Side-chain swaps in a minibinder against the N-terminal domain of DsbD

The starting design is a 92-residue minibinder that lays its first strand alongside a strand of its target, with its second strand and first helix covering the surface on either side. The target is a gammaproteobacterial protein containing the N-terminal domain of the thiol:disulfide interchange protein DsbD. All structures and outcomes here are a model's predictions, plausible but untested by experiment.

Target sequence: MLLALGGMTAAGVHAQGLPGSGGGLLSQQPRFLPVDEAFSFYTSLPEQGIVVVHWTVAPDYYLYREKFAFSLSTGPASQHVPTATLPDGVAHHDEFFGDVEVYYGQVAASLQIPEIMRKGPLTLVIEYQGCSELGLCYPPQRREIELNL

Starting design: GVTVRILMYFDEDEEYWGLDQRVDFKETLDDEDELRRRAEEYARAAIEQLKDMLGDKKVLVPVTIRSEEDGREYEFVARYDPASGEFEIEQQ

Computed backbone of the complex, before any changes:
Amino acid sequence: MLLALGGMTAAGVHAQGLPGSGGGLLSQQPRFLPVDEAFSFYTSLPEQGIVVVHWTVAPDYYLYREKFAFSLSTGPASQHVPTATLPDGVAHHDEFFGDVEVYYGQVAASLQIPEIMRKGPLTLVIEYQGCSELGLCYPPQRREIELNL
Amino acid sequence: GVTVRILMYFDEDEEYWGLDQRVDFKETLDDEDELRRRAEEYARAAIEQLKDMLGDKKVLVPVTIRSEEDGREYEFVARYDPASGEFEIEQQ
Repeated sequence: MLLALGGMTAAGVHAQGLPGSGGGLLSQQPRFLPVDEAFSFYTSLPEQGIVVVHWTVAPDYYLYREKFAFSLSTGPASQHVPTATLPDGVAHHDEFFGDVEVYYGQVAASLQIPEIMRKGPLTLVIEYQGCSELGLCYPPQRREIELNL
Repeated sequence: GVTVRILMYFDEDEEYWGLDQRVDFKETLDDEDELRRRAEEYARAAIEQLKDMLGDKKVLVPVTIRSEEDGREYEFVARYDPASGEFEIEQQ
């Protein structure tokens, strides 16, 4: 049910500001941005054979370096993991994933696209995951981008 | 103090949302009825806060409550069915 996660993230723009949830200790519930506003991205093609995926990470949000994954597909039976370059992040510890590396603000991944894959339709599959500093780690995100090389 | 964090995930095989909830208290919690009541409070709050993301799928809410003062942990699992509105919680 891949569309459930993708569709849920697109449809989940209003999952904050819950009134009357729990007495006392939970009355100060933080607001959480819709996932696509918390972690917006776009792709660029700065030169032949290079695709760059650019994220803008909202204030008080962060993305896990270790949760980025990229693959290229020309069809259901075709999968290739491209060489990906990411900058150094910041050390972070949380109780869900332990000692991890995260990104705040802006992060870009540079992907090398093999020449043989540039000769027809190509889908880039992008996976990422991030959290609010205020206490919500979003589900892993999966996006498919059709590349026009 | 109380610190609450939630990890949200979707189980594609069983088709439910998981809300793995971690709650840290600074105080000691030794009243069993109060502990269960608080676990239910946290689980219900997480479901309500995230209901637009959860849609019409069943929800599983593991709740881990940890006392920072004595290091004890208490585990609960809540289950919610949006079709019927049924909610239940059980200590592990």

The backbone of binder Ile6 hydrogen-bonds to target Gly135 and Cys137, and that of binder Met8 to Cys137. On one side, binder Arg5, Leu7 and Arg22 gather around target Phe96. On the other, binder Gln49, Leu50 and Met53 meet target Phe32, Leu136 and Tyr138, respectively.

The first candidate swaps binder Met53 to Ser, at a helix position resting against target Met8 and Tyr138. Relative to the starting design, this makes a poorer predicted binder. Serine holds no lasting contact and the pose moves, probably because it is too short and polar to cover that hydrophobic patch.

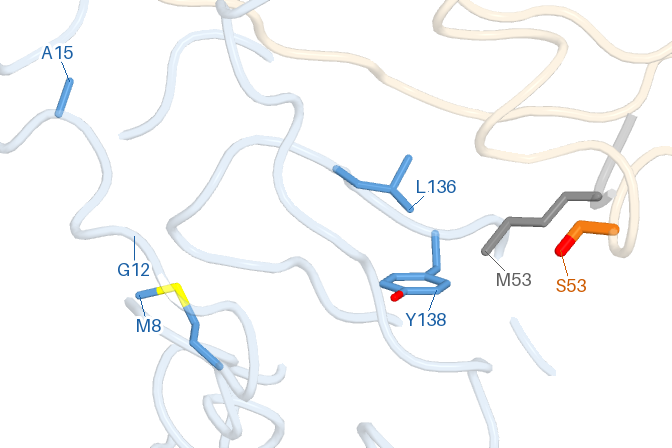
Met53 to Ser, with the old side chain gray, the new one orange, and target residues including Met8, Leu136 and Tyr138 blue. Throughout, dashed lines are the polar contacts of just the one model drawn; the text follows the consensus of the predictions, so the two can differ.

Next comes Arg22 to Ala in the binder's second strand. The arginine lies against target Glu95 and Phe96 and hydrogen-bonds to the Glu95 backbone. By the model's reckoning, the variant is a far weaker binder than the starting design. It cannot be placed reliably, suggesting that the long side chain helps seat the binder on this loop.

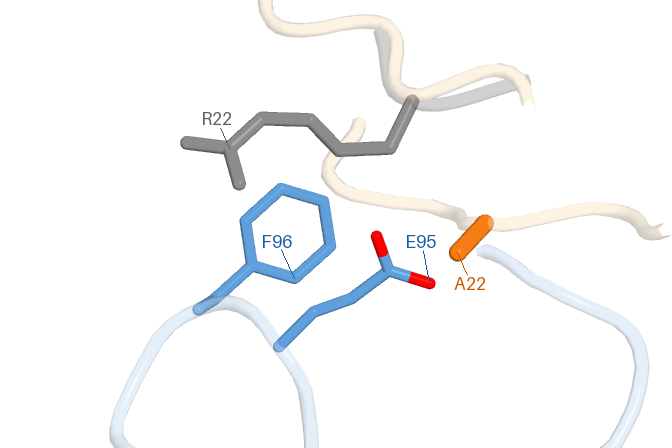
Arg22 to Ala, overlaid on the earlier pose beside target Glu95 and Phe96.

Binder Arg5 to Phe, Glu41 to Arg and Glu48 to Tyr arrive together. Arg5 touches target Phe96 and Gly135, Glu41 touches target Gly22, and Glu48 has no regular partner. With these swaps, the binder is expected to grip far more loosely. Phe5 meets target Glu95 and Phe96, Arg41 finds nothing, and Tyr48 grazes target Gln28. As the pose changes, binder Leu7 loses target Phe97 and binder Arg22 loses Phe96, which may explain the cost, though no single swap can be blamed.

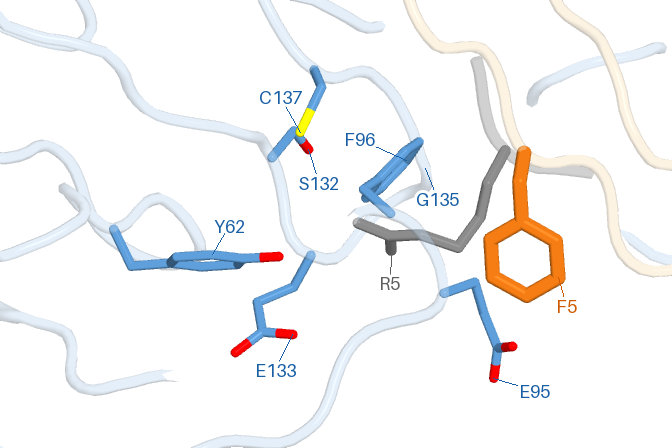
Arg5 to Phe among target residues including Glu95, Phe96 and Gly135.

Another candidate alters the binder's helix with Glu48 to Phe, Gln49 to Leu and Met53 to Val. Glu48 is free, Gln49 bonds to the backbone of target Pro30 and leans on Phe32, and Met53 covers target Met8 and Tyr138. Predicted affinity comes out far behind the starting design's. No dependable pose emerges. Leucine cannot make glutamine's side-chain hydrogen bond, which is one possible contributor.

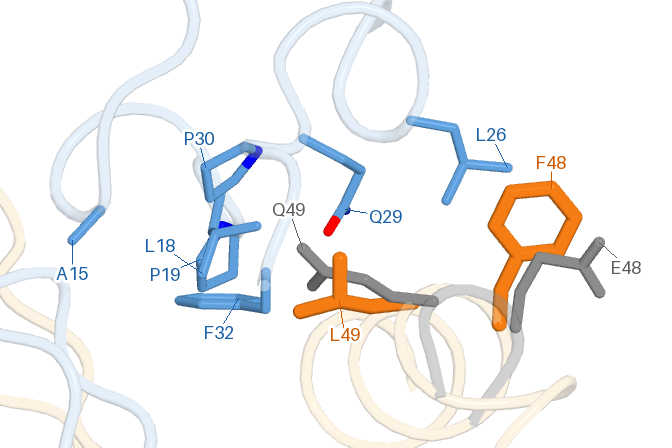
Gln49 to Leu and Glu48 to Phe near target Leu26, Gln29, Pro30 and Phe32.

Binder Ile6 to Leu is combined with Glu48 to Gln and Leu54 to His. Ile6 sits in the paired strand against target Leu136, Glu48 is unengaged, and Leu54 brushes target Met8. In silico, the set should lower affinity sharply. The binder's placement becomes uncertain. Losing a strand-favoring, beta-branched residue could loosen the pairing, but that swap is not tested alone.

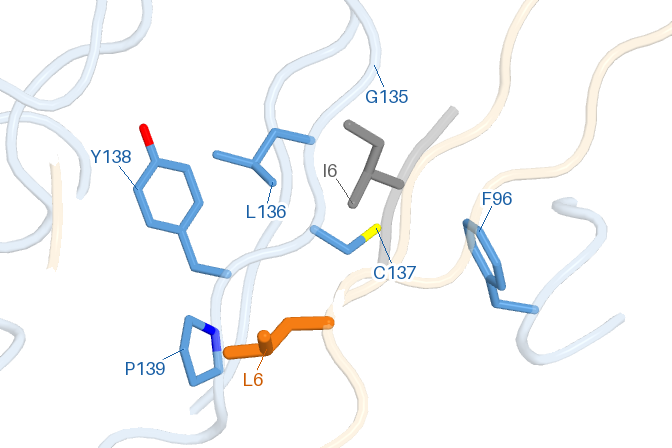
Ile6 to Leu, overlaid on the earlier pose along target Gly135, Leu136 and Cys137.

Val4 to Arg changes a residue in the binder's first strand that only skims target Leu26, Leu134 and Gly135. Relative to the starting design, it makes a better predicted binder. The pose adjusts and Arg4 hydrogen-bonds to target Gln29, apparently reaching a polar partner that valine cannot use. This becomes the best design so far.

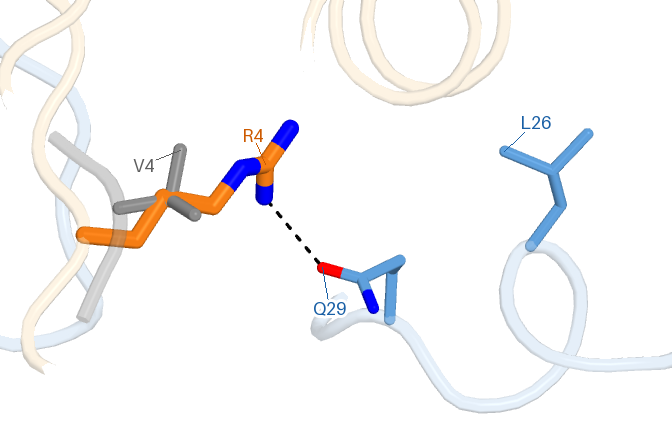
Val4 to Arg beside target Leu26 and Gln29.

On that background come binder Gly18 to Val and Asp20 to Arg in the second strand, and Val63 to Gln in the third. Only Asp20 reaches the target, lightly, at Phe96. The model reckons this variant a stronger binder than the best design so far, and all three swaps carry forward. Arg20 still just brushes Phe96, and the other two remain out of contact. In the shifted pose, binder Arg5 gains target Gly135, while binder Arg22 loses its bond to target Glu95. These contacts do not clearly explain the gain.

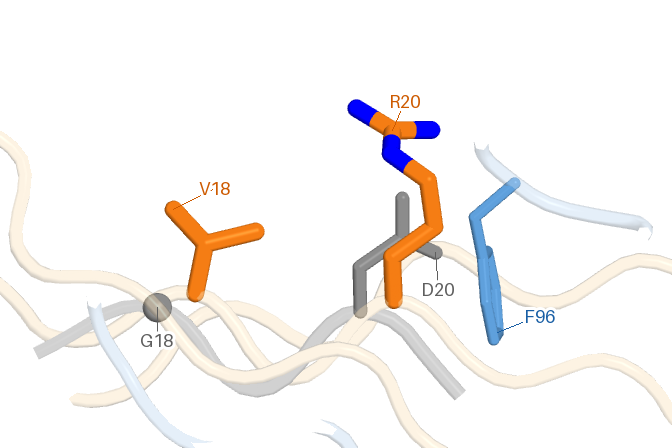
Asp20 to Arg and Gly18 to Val, with target Phe96.

Binder Glu48, which now rests on target Leu26, is next swapped to Ser. The binder is expected to grip about as tightly as the best design so far, so glutamate stays. Serine only grazes target Leu26 and Gln29, suggesting that the longer side chain's packing is worth little.

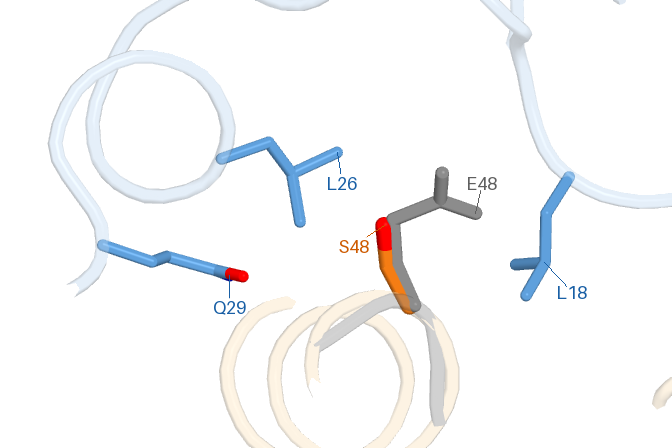
Glu48 to Ser near target Leu18, Leu26 and Gln29, with the old binder overlaid on the new pose.

Lys51 to Leu replaces a binder helix residue with no lasting target contact. Computed affinity comes out about even, and the swap is dropped. Leucine skims target Leu18, binder Met53 gains target Tyr138, and binder Glu48 leaves target Leu26, changes that may offset one another.

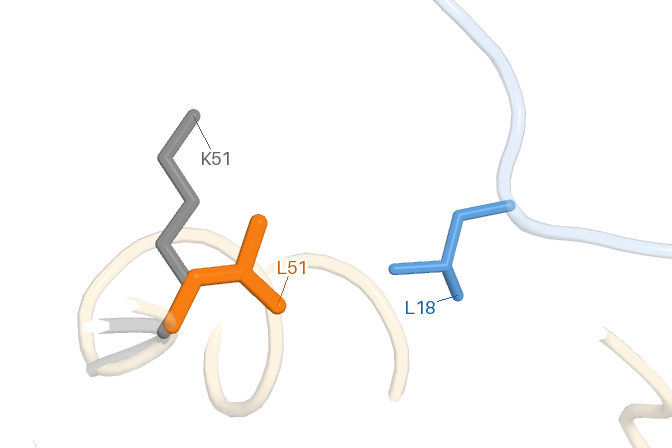
Lys51 to Leu near target Leu18, with the old binder overlaid on the new pose.

Binder Tyr42, also on the helix and without a steady partner, is swapped to His. In silico, this should leave affinity much the same, and tyrosine stays. Histidine makes a glancing contact with target Leu25, presumably too faint to matter.

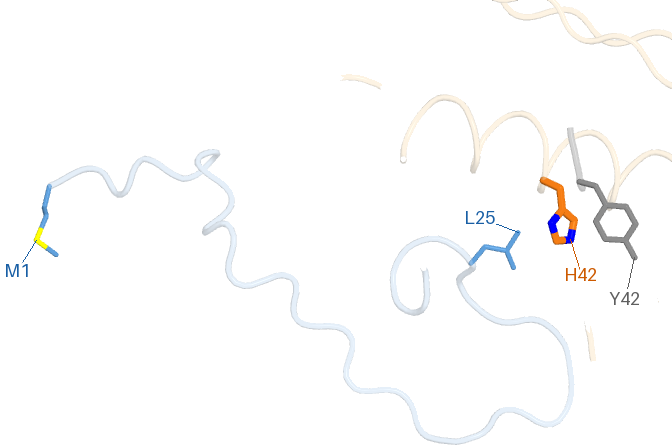
Tyr42 to His with target Met1 and Leu25.

The same unengaged Tyr42 is then swapped to Arg. Relative to the best design so far, this makes a poorer predicted binder. Arginine finds no partner either, and the shifted pose breaks the bonds from binder Arg4 to target Gln29 and from binder Gln49 to target Pro30. Binder Glu48 also leaves target Leu26, so the harm seems indirect.

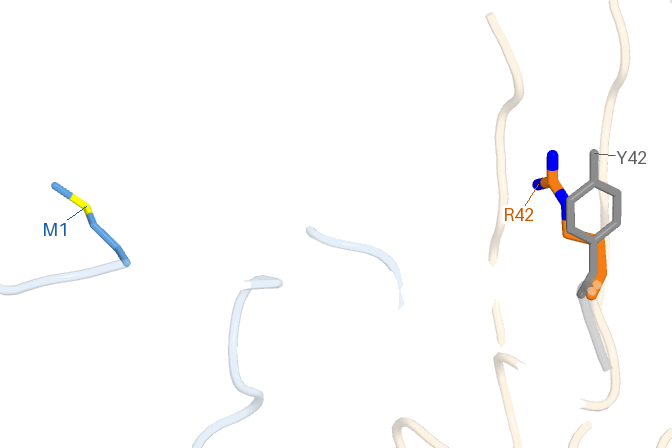
Tyr42 to Arg with target Met1.

Back in the binder's first strand, a candidate combines Ile6 to Gly, Leu7 to Gln and Tyr9 to Met. Ile6 pairs with the target strand, Leu7 nestles against target Phe96, Phe97 and Cys137, and Tyr9 brushes target Pro139 and Pro140. By the model's reckoning, this is a far weaker binder. No trustworthy pose is found. Flexible glycine and polar glutamine plausibly undermine both pairing and hydrophobic packing, though the swaps cannot be separated.

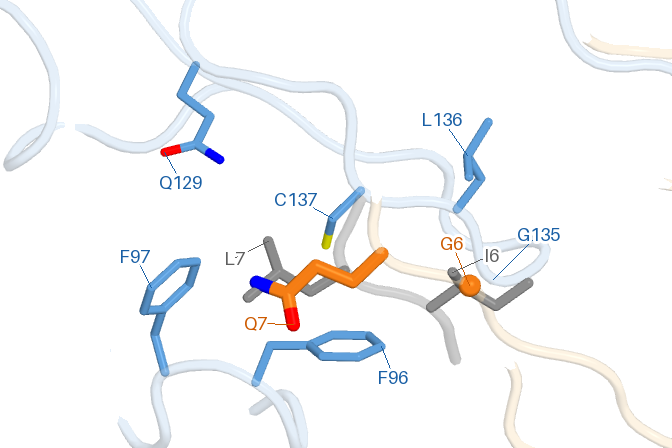
Leu7 to Gln and Ile6 to Gly near target Phe96, Phe97, Leu136 and Cys137.

Glu41 to Ala trims a binder helix residue that has no steady contact at this stage. The predicted grip is about as tight as before, and glutamate stays. Alanine grazes target Leu26 while binder Glu48 slips off it, apparently a minor exchange.

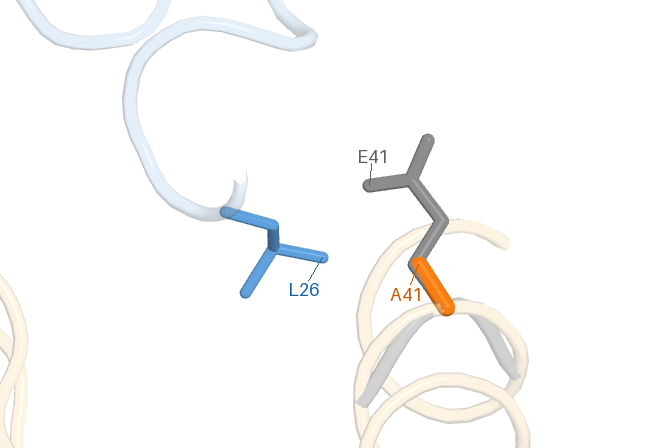
Glu41 to Ala near target Leu26, with the old binder overlaid on the new pose.

Arg38 to Asp reverses a charge at another unengaged position on the binder's helix. Modelled affinity comes out roughly level, so the swap is not kept. Aspartate also has no partner, which probably explains the indifference, although binder Met53 picks up target Tyr138.

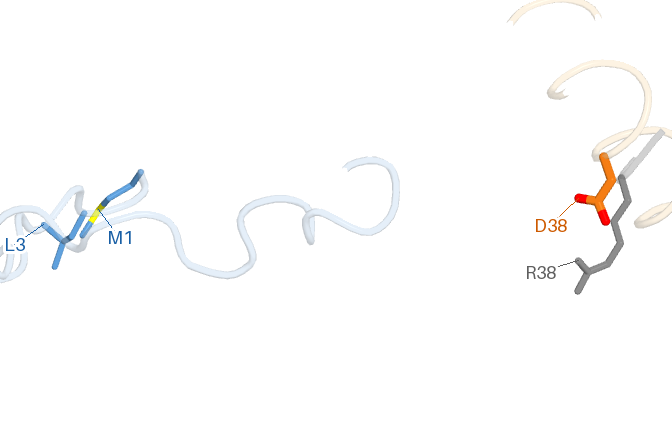
Arg38 to Asp with target Met1 and Leu3.

Ala45 to Ile enlarges a binder helix residue that by now holds no regular target contact. In silico, this should raise affinity over the best design so far, and it is kept. Isoleucine settles against target Leu25 and Gln29, and binder Met53 regains target Tyr138. The larger hydrophobic side chain likely fills a gap that alanine leaves open.

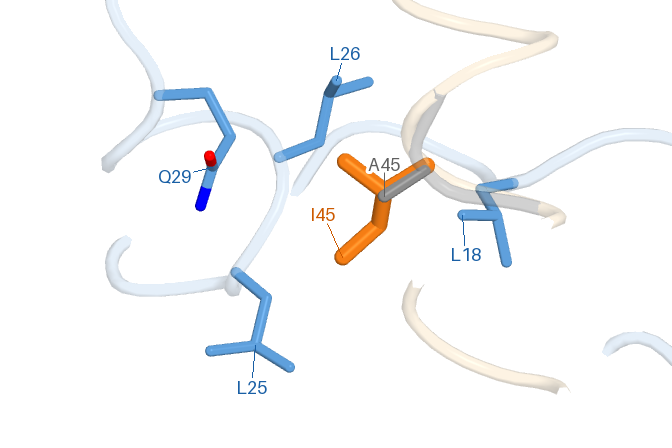
Ala45 to Ile near target Leu18, Leu25, Leu26 and Gln29, with the old binder overlaid on the new pose.

Ile89 to Met changes the binder's fifth strand, away from the target. Relative to the best design so far, it makes a roughly equivalent predicted binder, and isoleucine stays. Methionine touches nothing on the target either, and is presumably too remote to matter.

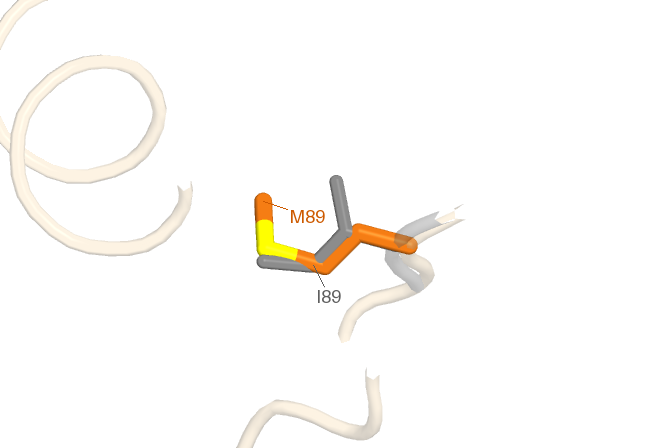
Ile89 to Met, with the old binder overlaid on the new pose and no target residue near enough to draw.

The best design overall carries Val4 to Arg, Gly18 to Val, Asp20 to Arg, Ala45 to Ile and Val63 to Gln. It is predicted to bind far better than the start, and its interface is modelled with confidence.

Final design: GVTRRILMYFDEDEEYWVLRQRVDFKETLDDEDELRRRAEEYARIAIEQLKDMLGDKKVLVPQTIRSEEDGREYEFVARYDPASGEFEIEQQ

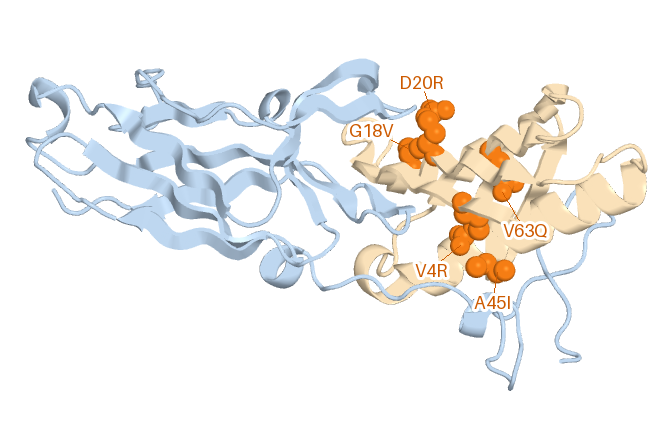
The final complex, with the target pale blue, the binder pale orange and the side chains that differ from the start as orange spheres.

For this target, the predictions favor a binder strand whose backbone pairs with target Gly135 and Cys137. That strand carries hydrophobic side chains: Ile6 for target Leu136, Leu7 for target Phe96 and Phe97, and Met8 for target Pro139. Long polar residues flank it, with binder Arg4 bonding to target Gln29, binder Arg5 forming a salt bridge with target Glu95, and binder Arg22 lying across target Glu95 and Phe96.

On the binder's helix, the predictions favor hydrophobic bulk at position 45 against target Leu25 and a long nonpolar residue at 53 against target Tyr138, with Gln49 retained for its bond to target Pro30. They argue against Ala at 22, Ser at 53 and Arg at 42, and, on the evidence of combined swaps only, against disturbing positions 5 to 7 or 49. The single swaps tried at binder positions 38, 41, 48, 51 and 89 make little predicted difference.